# Side-chain preferences of a minibinder against a bacterial ABC transporter ATP-binding protein

The target, a bacterial ABC transporter ATP-binding protein, has the sequence: MSEQPSAQAVAPGPQAETQVATQSDKILDVKDLHTYFFTDLGVARALNGVTYSIPREKVLGVVGESGCGKSVTALSIMQLVQPPGRIVRGEIVLHRQTGKGEEDVVITHLDRHSAEMRRIRGAEIAMIFQEPMTSLNPVYTIGAQIMEAVLLHHDVDKAEARARAIRMLDRVGMPSPEIVVDQYPHQISGGMRQRAMIALALSCSPSLLIADEPTTALDVTTEAQILDLMRELQHDIGMSIMFITHDLGVIAQMADEVVIMYLGRIVEQSPVVPLFYDPKHPYTKALLRSIPHISAERNKERLQPIRGVVPNPYSRISGCPFHPRCDSFMPGVCDVKVPGVTRLDDNRTVRCFLYSDRVEENNEQPS

The starting design is a 68-residue minibinder: MSKEELKKELDELKEKMGKLWKQFFRLQVEIYAFGNDEKLKEEKKEFREQFEEMFKKFDELHEKMEKA

This is the structural model for those sequences.
């Protein structure tokens, strides 16, 4: 008598109820992420196989020139990419920490309008946008926006939500938080708007904060104060930060690990100190030479801007995307194939033919 | 103007500002994708100018409501 194979119907008894699962040292993995925009002018490929991880309770710096895909990566993680943009390939995995261990959530498998995705936004992963008008809705007071986040994710009444909003504004160093809670974003200064954006983002104690160029519009003194505040809060809350900036000087102060992004790819990944002491990718070297304080110490020469211009977003570059601007360009090599990831020692990788013959693996979807 | 008429005008302005804000958010996503496109920079400037005008009206209506 042959048994029917009903393996999918077998509910295994619990082997053990169990064991506290070992926590991953990463809060989020981005795996082979492709995000394209399908416009009237053609297809803009903003992300072209982005792979990296965000370490738990640490700061990851994401660095690159404007238009390299830094902000689109953040929007993809938050599932905020809207038509004509679409995530066409790859996965984003949140390693959620629970009282019983780790649970993996594949964010890219969630409906972006689902209740679960809405809960992730704000309660688990919060974002500060580069443009203040994107982060703060101009038709609501500062307090109303913070209260909305609190009420959405916690079972408290309006009076308690208001009290929490005032306390969070106080915690971020807002002057007169009991007055500011009733003001609109255009009625407060740029430095106050920045503190309000931080307060809103942190109102539900997220596990991960994505900060997209949060200090670019601020003067030097206010920038330093905001960066110090963010480090203090990161330490106090024990959260992870993905810090997006084009300013490697800021990264030197803020980050534990760094990824360098060029035209929708990660070209170098490193702990922060080795990156500054011994950069590997020619693009990273060029970025470091453009920084006044670092350049002056290392090279006594005048500051050197990066040669060339950022390519048209609809164009396709054969081979290494950086080769038209690269001082180490090897004809017949860098202009033919895209470099793959070369693993160096001690948590470092690079996409450059100076360090290996590796070629990017072809993961294009079948037609 | 009565306080009720001023509130109606303020609510109508808030609705316009909210619609404009949603359009601005969509523009920001394009700017993130395309960077330094001069057409997108000009569109962003036009949105900012519209918001500045609406913020002036917003503050004027609020001041009038406090006095009414």

The binder meets the site with two helices and their connecting loop. Helix 1 runs from target Val139 and Pro138, past Met133 and Glu131, to Leu75 and Ser71, and the loop rests against target Phe37. Helix 2 extends from target Glu131 to Tyr184, His186 and Gln187.

All structures and effects on binding are computed predictions, not measurements. Each trial modifies the best design so far, called the baseline.

## 1. Asp59→Glu

Binder Asp59, on helix 2, hydrogen-bonds to target His186 and Gln187. With glutamate in its place, predicted affinity falls far below the baseline, and aspartate stays.

Glu59 lies against His186 and still bonds to it, but loses Gln187. Since the charge is unchanged, the extra methylene probably pushes the carboxylate out of position.

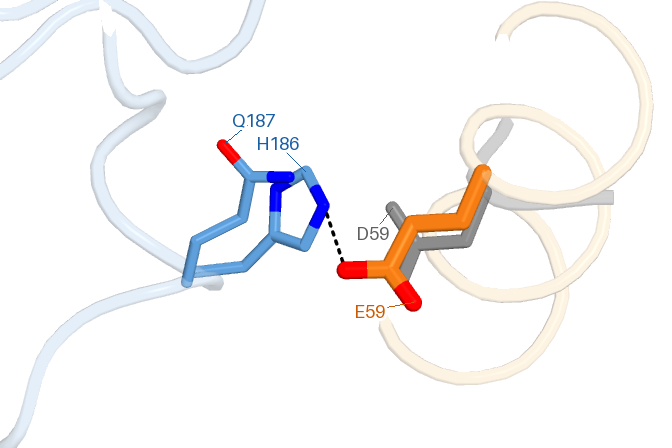
Asp59→Glu beside target His186 and Gln187, with the old side chain gray, the new one orange and target residues blue. These views use one predicted model apiece and draw its polar contacts as dashes; the text goes by what most predictions agree on, which may be fewer bonds.

## 2. His62→Gln

Binder His62, a helical turn further on, only grazes target Tyr184. Glutamine here is predicted to make a better binder and enters the baseline.

Gln62 hydrogen-bonds to target Gln187, suggesting that its flexible amide reaches a partner the ring could not. Meanwhile, binder Lys14 shifts its packing from target Val139 to Tyr184.

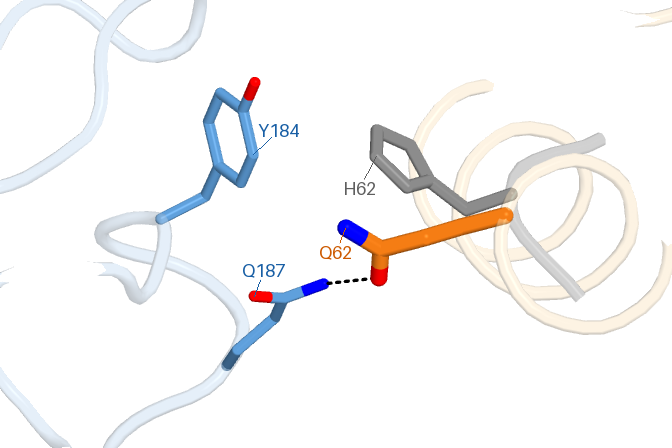
His62→Gln with target Tyr184 and Gln187.

## 3. Tyr32→Leu

Late in helix 1, binder Tyr32 sits against target Ser71, Leu75 and Phe129 and hydrogen-bonds to Asp212. The computed verdict on leucine is a gain, and the mutation is kept.

Leu32 retains the packing without the bond, so a compact hydrophobic group may fit this largely nonpolar patch better. Changes elsewhere could also contribute. Binder Gln28 gains a hydrogen bond to target Thr134, binder Lys14 regains Val139, and binder Trp21 moves its packing from Met133 to Leu136, although binder Phe34 leaves Ala44 and Pro313.

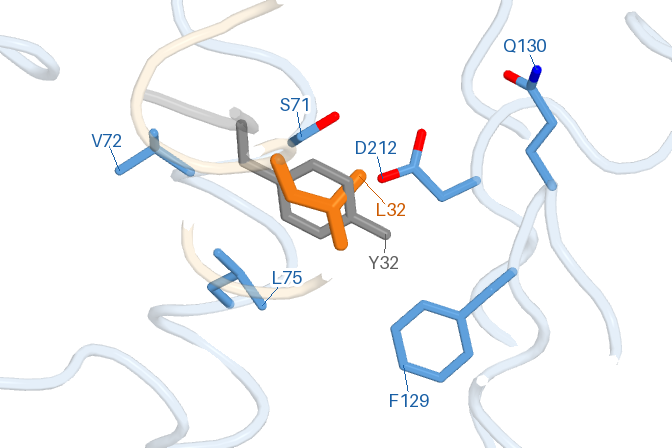
Tyr32→Leu among target Ser71, Val72, Leu75, Phe129, Gln130 and Asp212.

## 4. Val29→Leu

Binder Val29, on helix 1, touches target Leu75. The predicted consequence of substituting leucine is stronger binding, and the baseline adopts it.

Leu29 contacts target Gln82 instead. Longer reach may help, as may leucine's greater helix propensity, but the exchange of partners does not itself explain the gain.

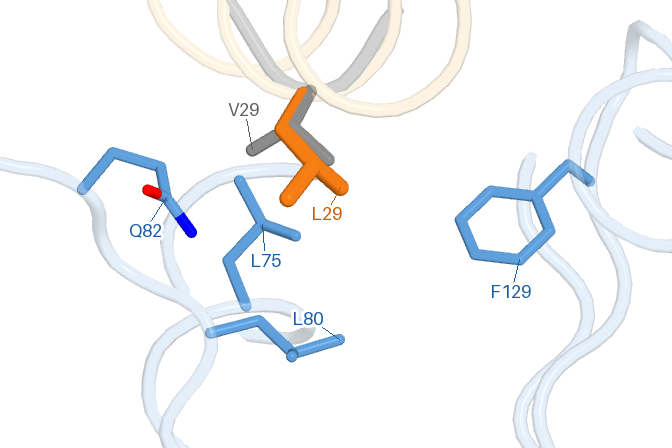
Val29→Leu with target Leu75, Leu80, Gln82 and Phe129.

## 5. Arg48→Lys

Binder Arg48, on helix 2, makes only marginal contact with target Glu131. With lysine, modelled affinity is essentially maintained, so the baseline stands.

Lys48 forms a salt bridge with Glu131. The cost of stripping water from both charges may offset their attraction.

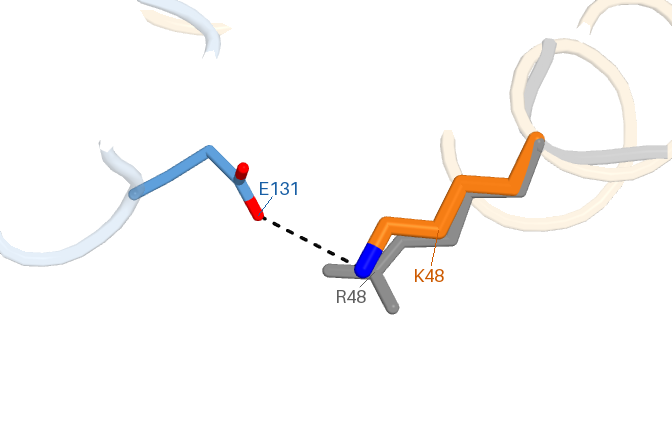
Arg48→Lys beside target Glu131.

## 6. Gly18→Tyr, Leu29→Met, Gly35→Pro and Arg48→Lys

On binder helix 1, Gly18 brushes target Val139 and Leu29 rests on target Gln82. Gly35, in the binder's loop, has no stable partner, and Arg48 skims target Glu131. Together, the mutations appear to boost predicted binding, and all four are carried forward.

Tyr18 covers target Asn137 and Val139, Met29 spans target Gln82 and Phe129, Pro35 meets target Gly67, and Lys48 pairs with Glu131. Binder Phe34 recovers target Ala44 and Pro313, while binder Asn36 hydrogen-bonds to the backbone of target Ser66. Broader packing and a stiffer loop are plausible causes, but no single mutation can be credited, and Lys48 alone is neutral.

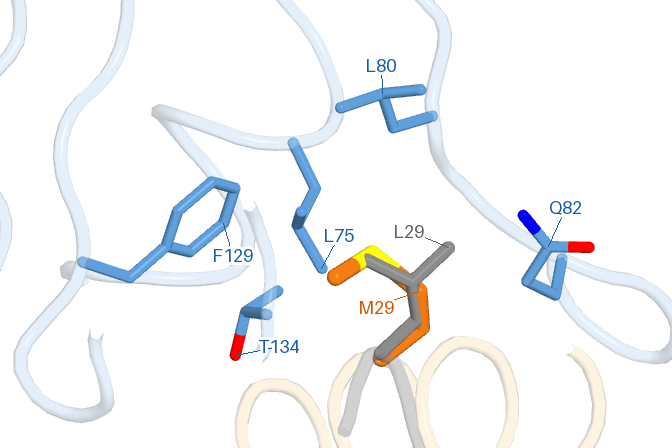
Leu29→Met with target Leu75, Leu80, Gln82, Phe129 and Thr134.

## 7. Leu32→Ser, Lys48→Tyr, Phe55→Gln and Phe58→His

Binder Leu32 contacts target Ser71, Leu75 and Phe129, and binder Lys48 pairs with Glu131. On helix 2, Phe55 lies against target Pro138 and His186, and Phe58 against target Tyr184 and His186. Predicted affinity declines steeply with this combination, which is discarded.

Ser32 scarcely reaches the target, Gln55 keeps only His186, and His58 only Tyr184. Tyr48 trades the salt bridge for a hydrogen bond, with packing on target Glu131 and Met133. Despite some new packing elsewhere, binder Met17 and Trp21 lose packing on target Pro138 and Leu136, respectively, and binder Gln28 loses its bond to Thr134. Replacing hydrophobic side chains with polar ones is the likely cause, though the individual effects cannot be separated.

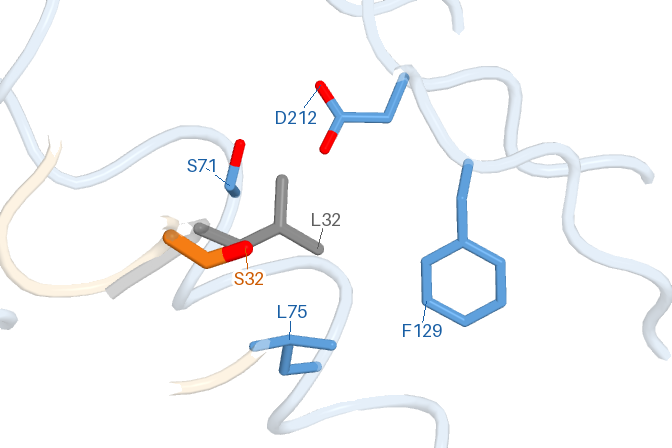
Leu32→Ser with target Ser71, Leu75, Phe129 and Asp212.

## 8. Phe55→Leu

Binder Phe55, which bridges target Pro138 and His186, now changes alone. Leucine is predicted to leave a poorer binder than the baseline, so phenylalanine remains.

Leu55 holds His186 but misses Pro138. Binder Met17 also loses Pro138, and binder Lys14 loses its packing on target Val139 and its bond to Tyr184. New contacts from binder Phe51 and Met29 apparently do not compensate. Hydrophobicity alone seems insufficient here, and the larger ring may help seat both helices.

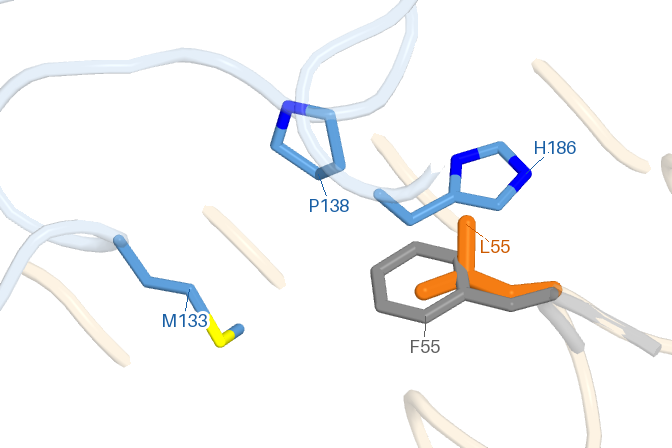
Phe55→Leu with target Met133, Pro138 and His186.

## 9. Phe25→Tyr

Binder Phe25, on helix 1, leans on target Thr134. The computed verdict on tyrosine is neutral, and it is not adopted.

Tyr25 keeps that contact, while binder Gln28 stops packing against Thr134. The shared ring probably does the work, with little use for a hydroxyl.

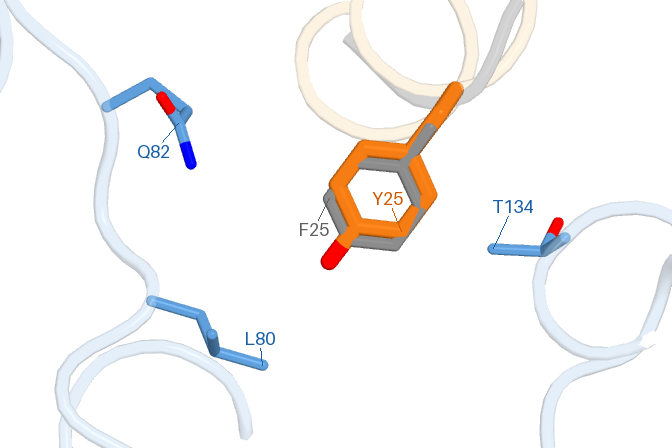
Phe25→Tyr with target Leu80, Gln82 and Thr134.

## 10. Arg26→Leu

Binder Arg26, on helix 1, hydrogen-bonds to target Gln82 and the backbone of Pro83. The expected consequence of leucine is preserved binding, and the baseline is unchanged.

Leu26 cannot make these bonds but settles against Gln82, which may roughly balance their loss.

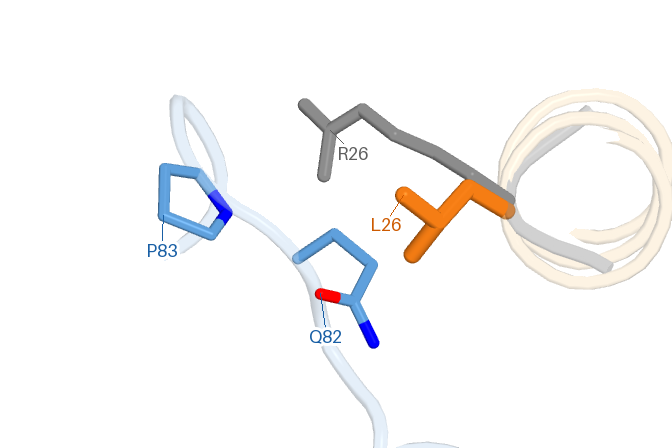
Arg26→Leu beside target Gln82 and Pro83.

## 11. Arg26→Tyr

The same arginine, bonded to target Gln82 and Pro83, now becomes tyrosine. Predicted affinity for the target holds about level, and Arg26 stays.

Like leucine, Tyr26 simply rests on Gln82. Charged, aliphatic and aromatic residues fare alike, suggesting a tolerant position.

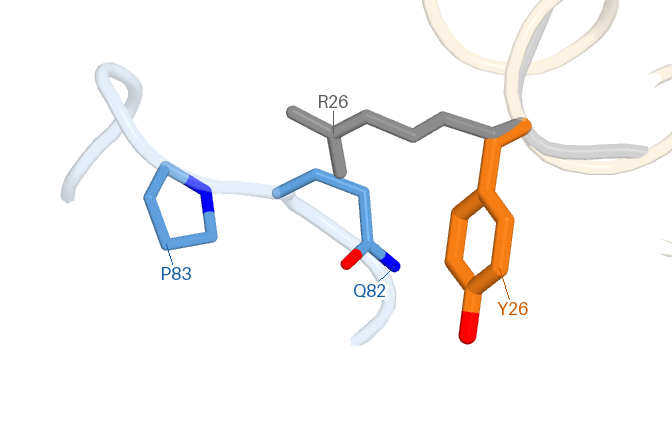
Arg26→Tyr beside target Gln82 and Pro83.

## 12. Tyr18→Phe

Binder Tyr18 lies across target Asn137 and Val139. Removing its hydroxyl appears neutral in the prediction, and the baseline keeps tyrosine.

Phe18 touches the same residues, so any contribution from this position probably comes from the ring.

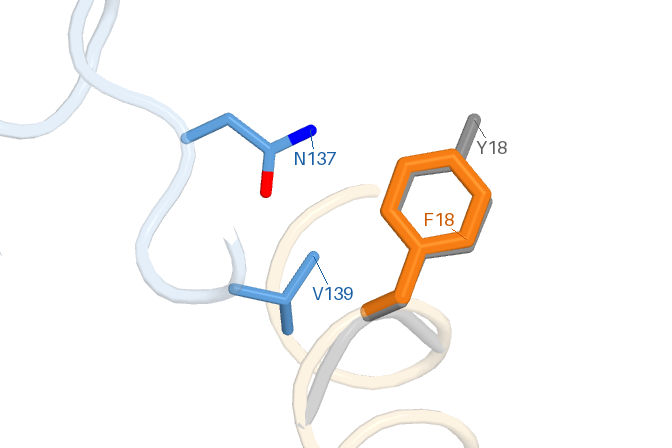
Tyr18→Phe with target Asn137 and Val139.

## 13. Lys44→Arg

Binder Lys44, on helix 2, lies along target Glu131 and forms a salt bridge with it. With arginine, predicted affinity shows no clear departure from the baseline, and lysine is retained.

Arg44 has no persistent target contact. The bridge therefore seems dispensable, perhaps because binder Lys48 also pairs with Glu131.

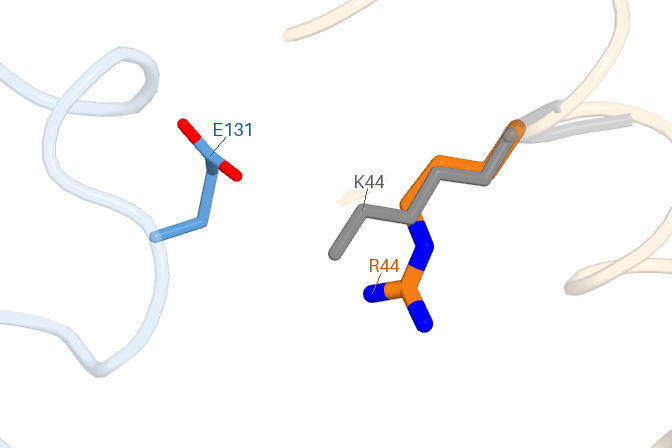
Lys44→Arg near target Glu131.

## 14. Pro35→Lys

Pro35, in the binder's loop, touches target Gly67. Against the baseline, lysine is predicted to leave binding about the same, so proline stays.

Lys35 hydrogen-bonds to target Ser71 and forms salt bridges with Asp212 and Glu213, while binder Asn36 loses its packing on target Ser66. Desolvation and a more flexible loop may cancel the benefit of these polar contacts.

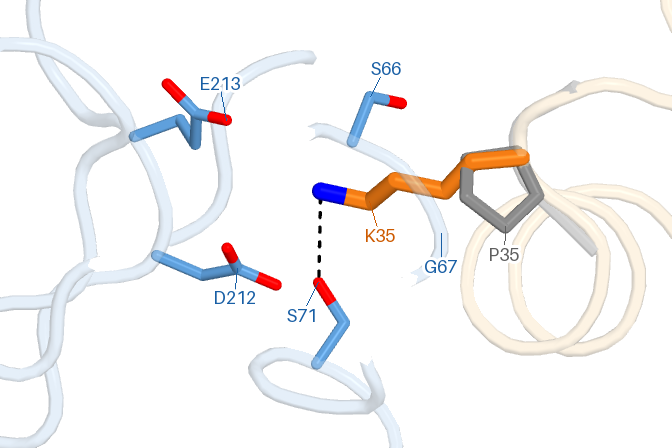
Pro35→Lys among target Ser66, Gly67, Ser71, Asp212 and Glu213.

## The final design and what the target favors

The best design is the product of trial 6: MSKEELKKELDELKEKMYKLWKQFFRLQMEILAFPNDEKLKEEKKEFKEQFEEMFKKFDELQEKMEKA

It carries Gly18→Tyr, Val29→Met, Tyr32→Leu, Gly35→Pro, Arg48→Lys and His62→Gln. It is predicted to bind far better than the starting design, and its interface is modelled with confidence.

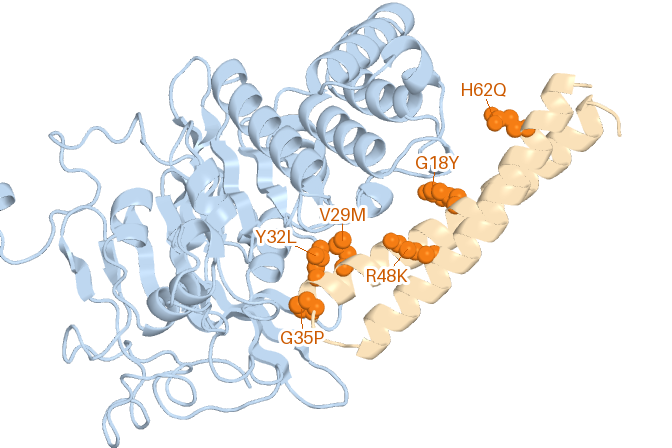
The final complex, with the target pale blue, the binder pale orange and side chains that differ from the start as orange spheres.

The predictions favor a largely hydrophobic face on binder helix 1. Met17, Trp21, Phe24 and Phe25 cover the target stretch from Glu131 to Val139, although only Phe25 is tested. Leucine is preferred to tyrosine at binder position 32, against target Leu75 and Phe129, and position 29 favors a nonpolar side chain longer than valine. A ring at 18 and proline at 35 belong to a favorable combination, with their separate contributions unresolved.

On helix 2, the predictions favor phenylalanine at 55 against target Pro138 and His186, a short carboxylate at 59 for His186 and Gln187, and glutamine at 62 for Gln187. They argue against lengthening Asp59, shrinking Phe55, or making binder positions 32, 55 and 58 polar together. Binder positions 26 and 44 tolerate the replacements tried, and new salt bridges from 35 or 48 bring no predicted gain on their own.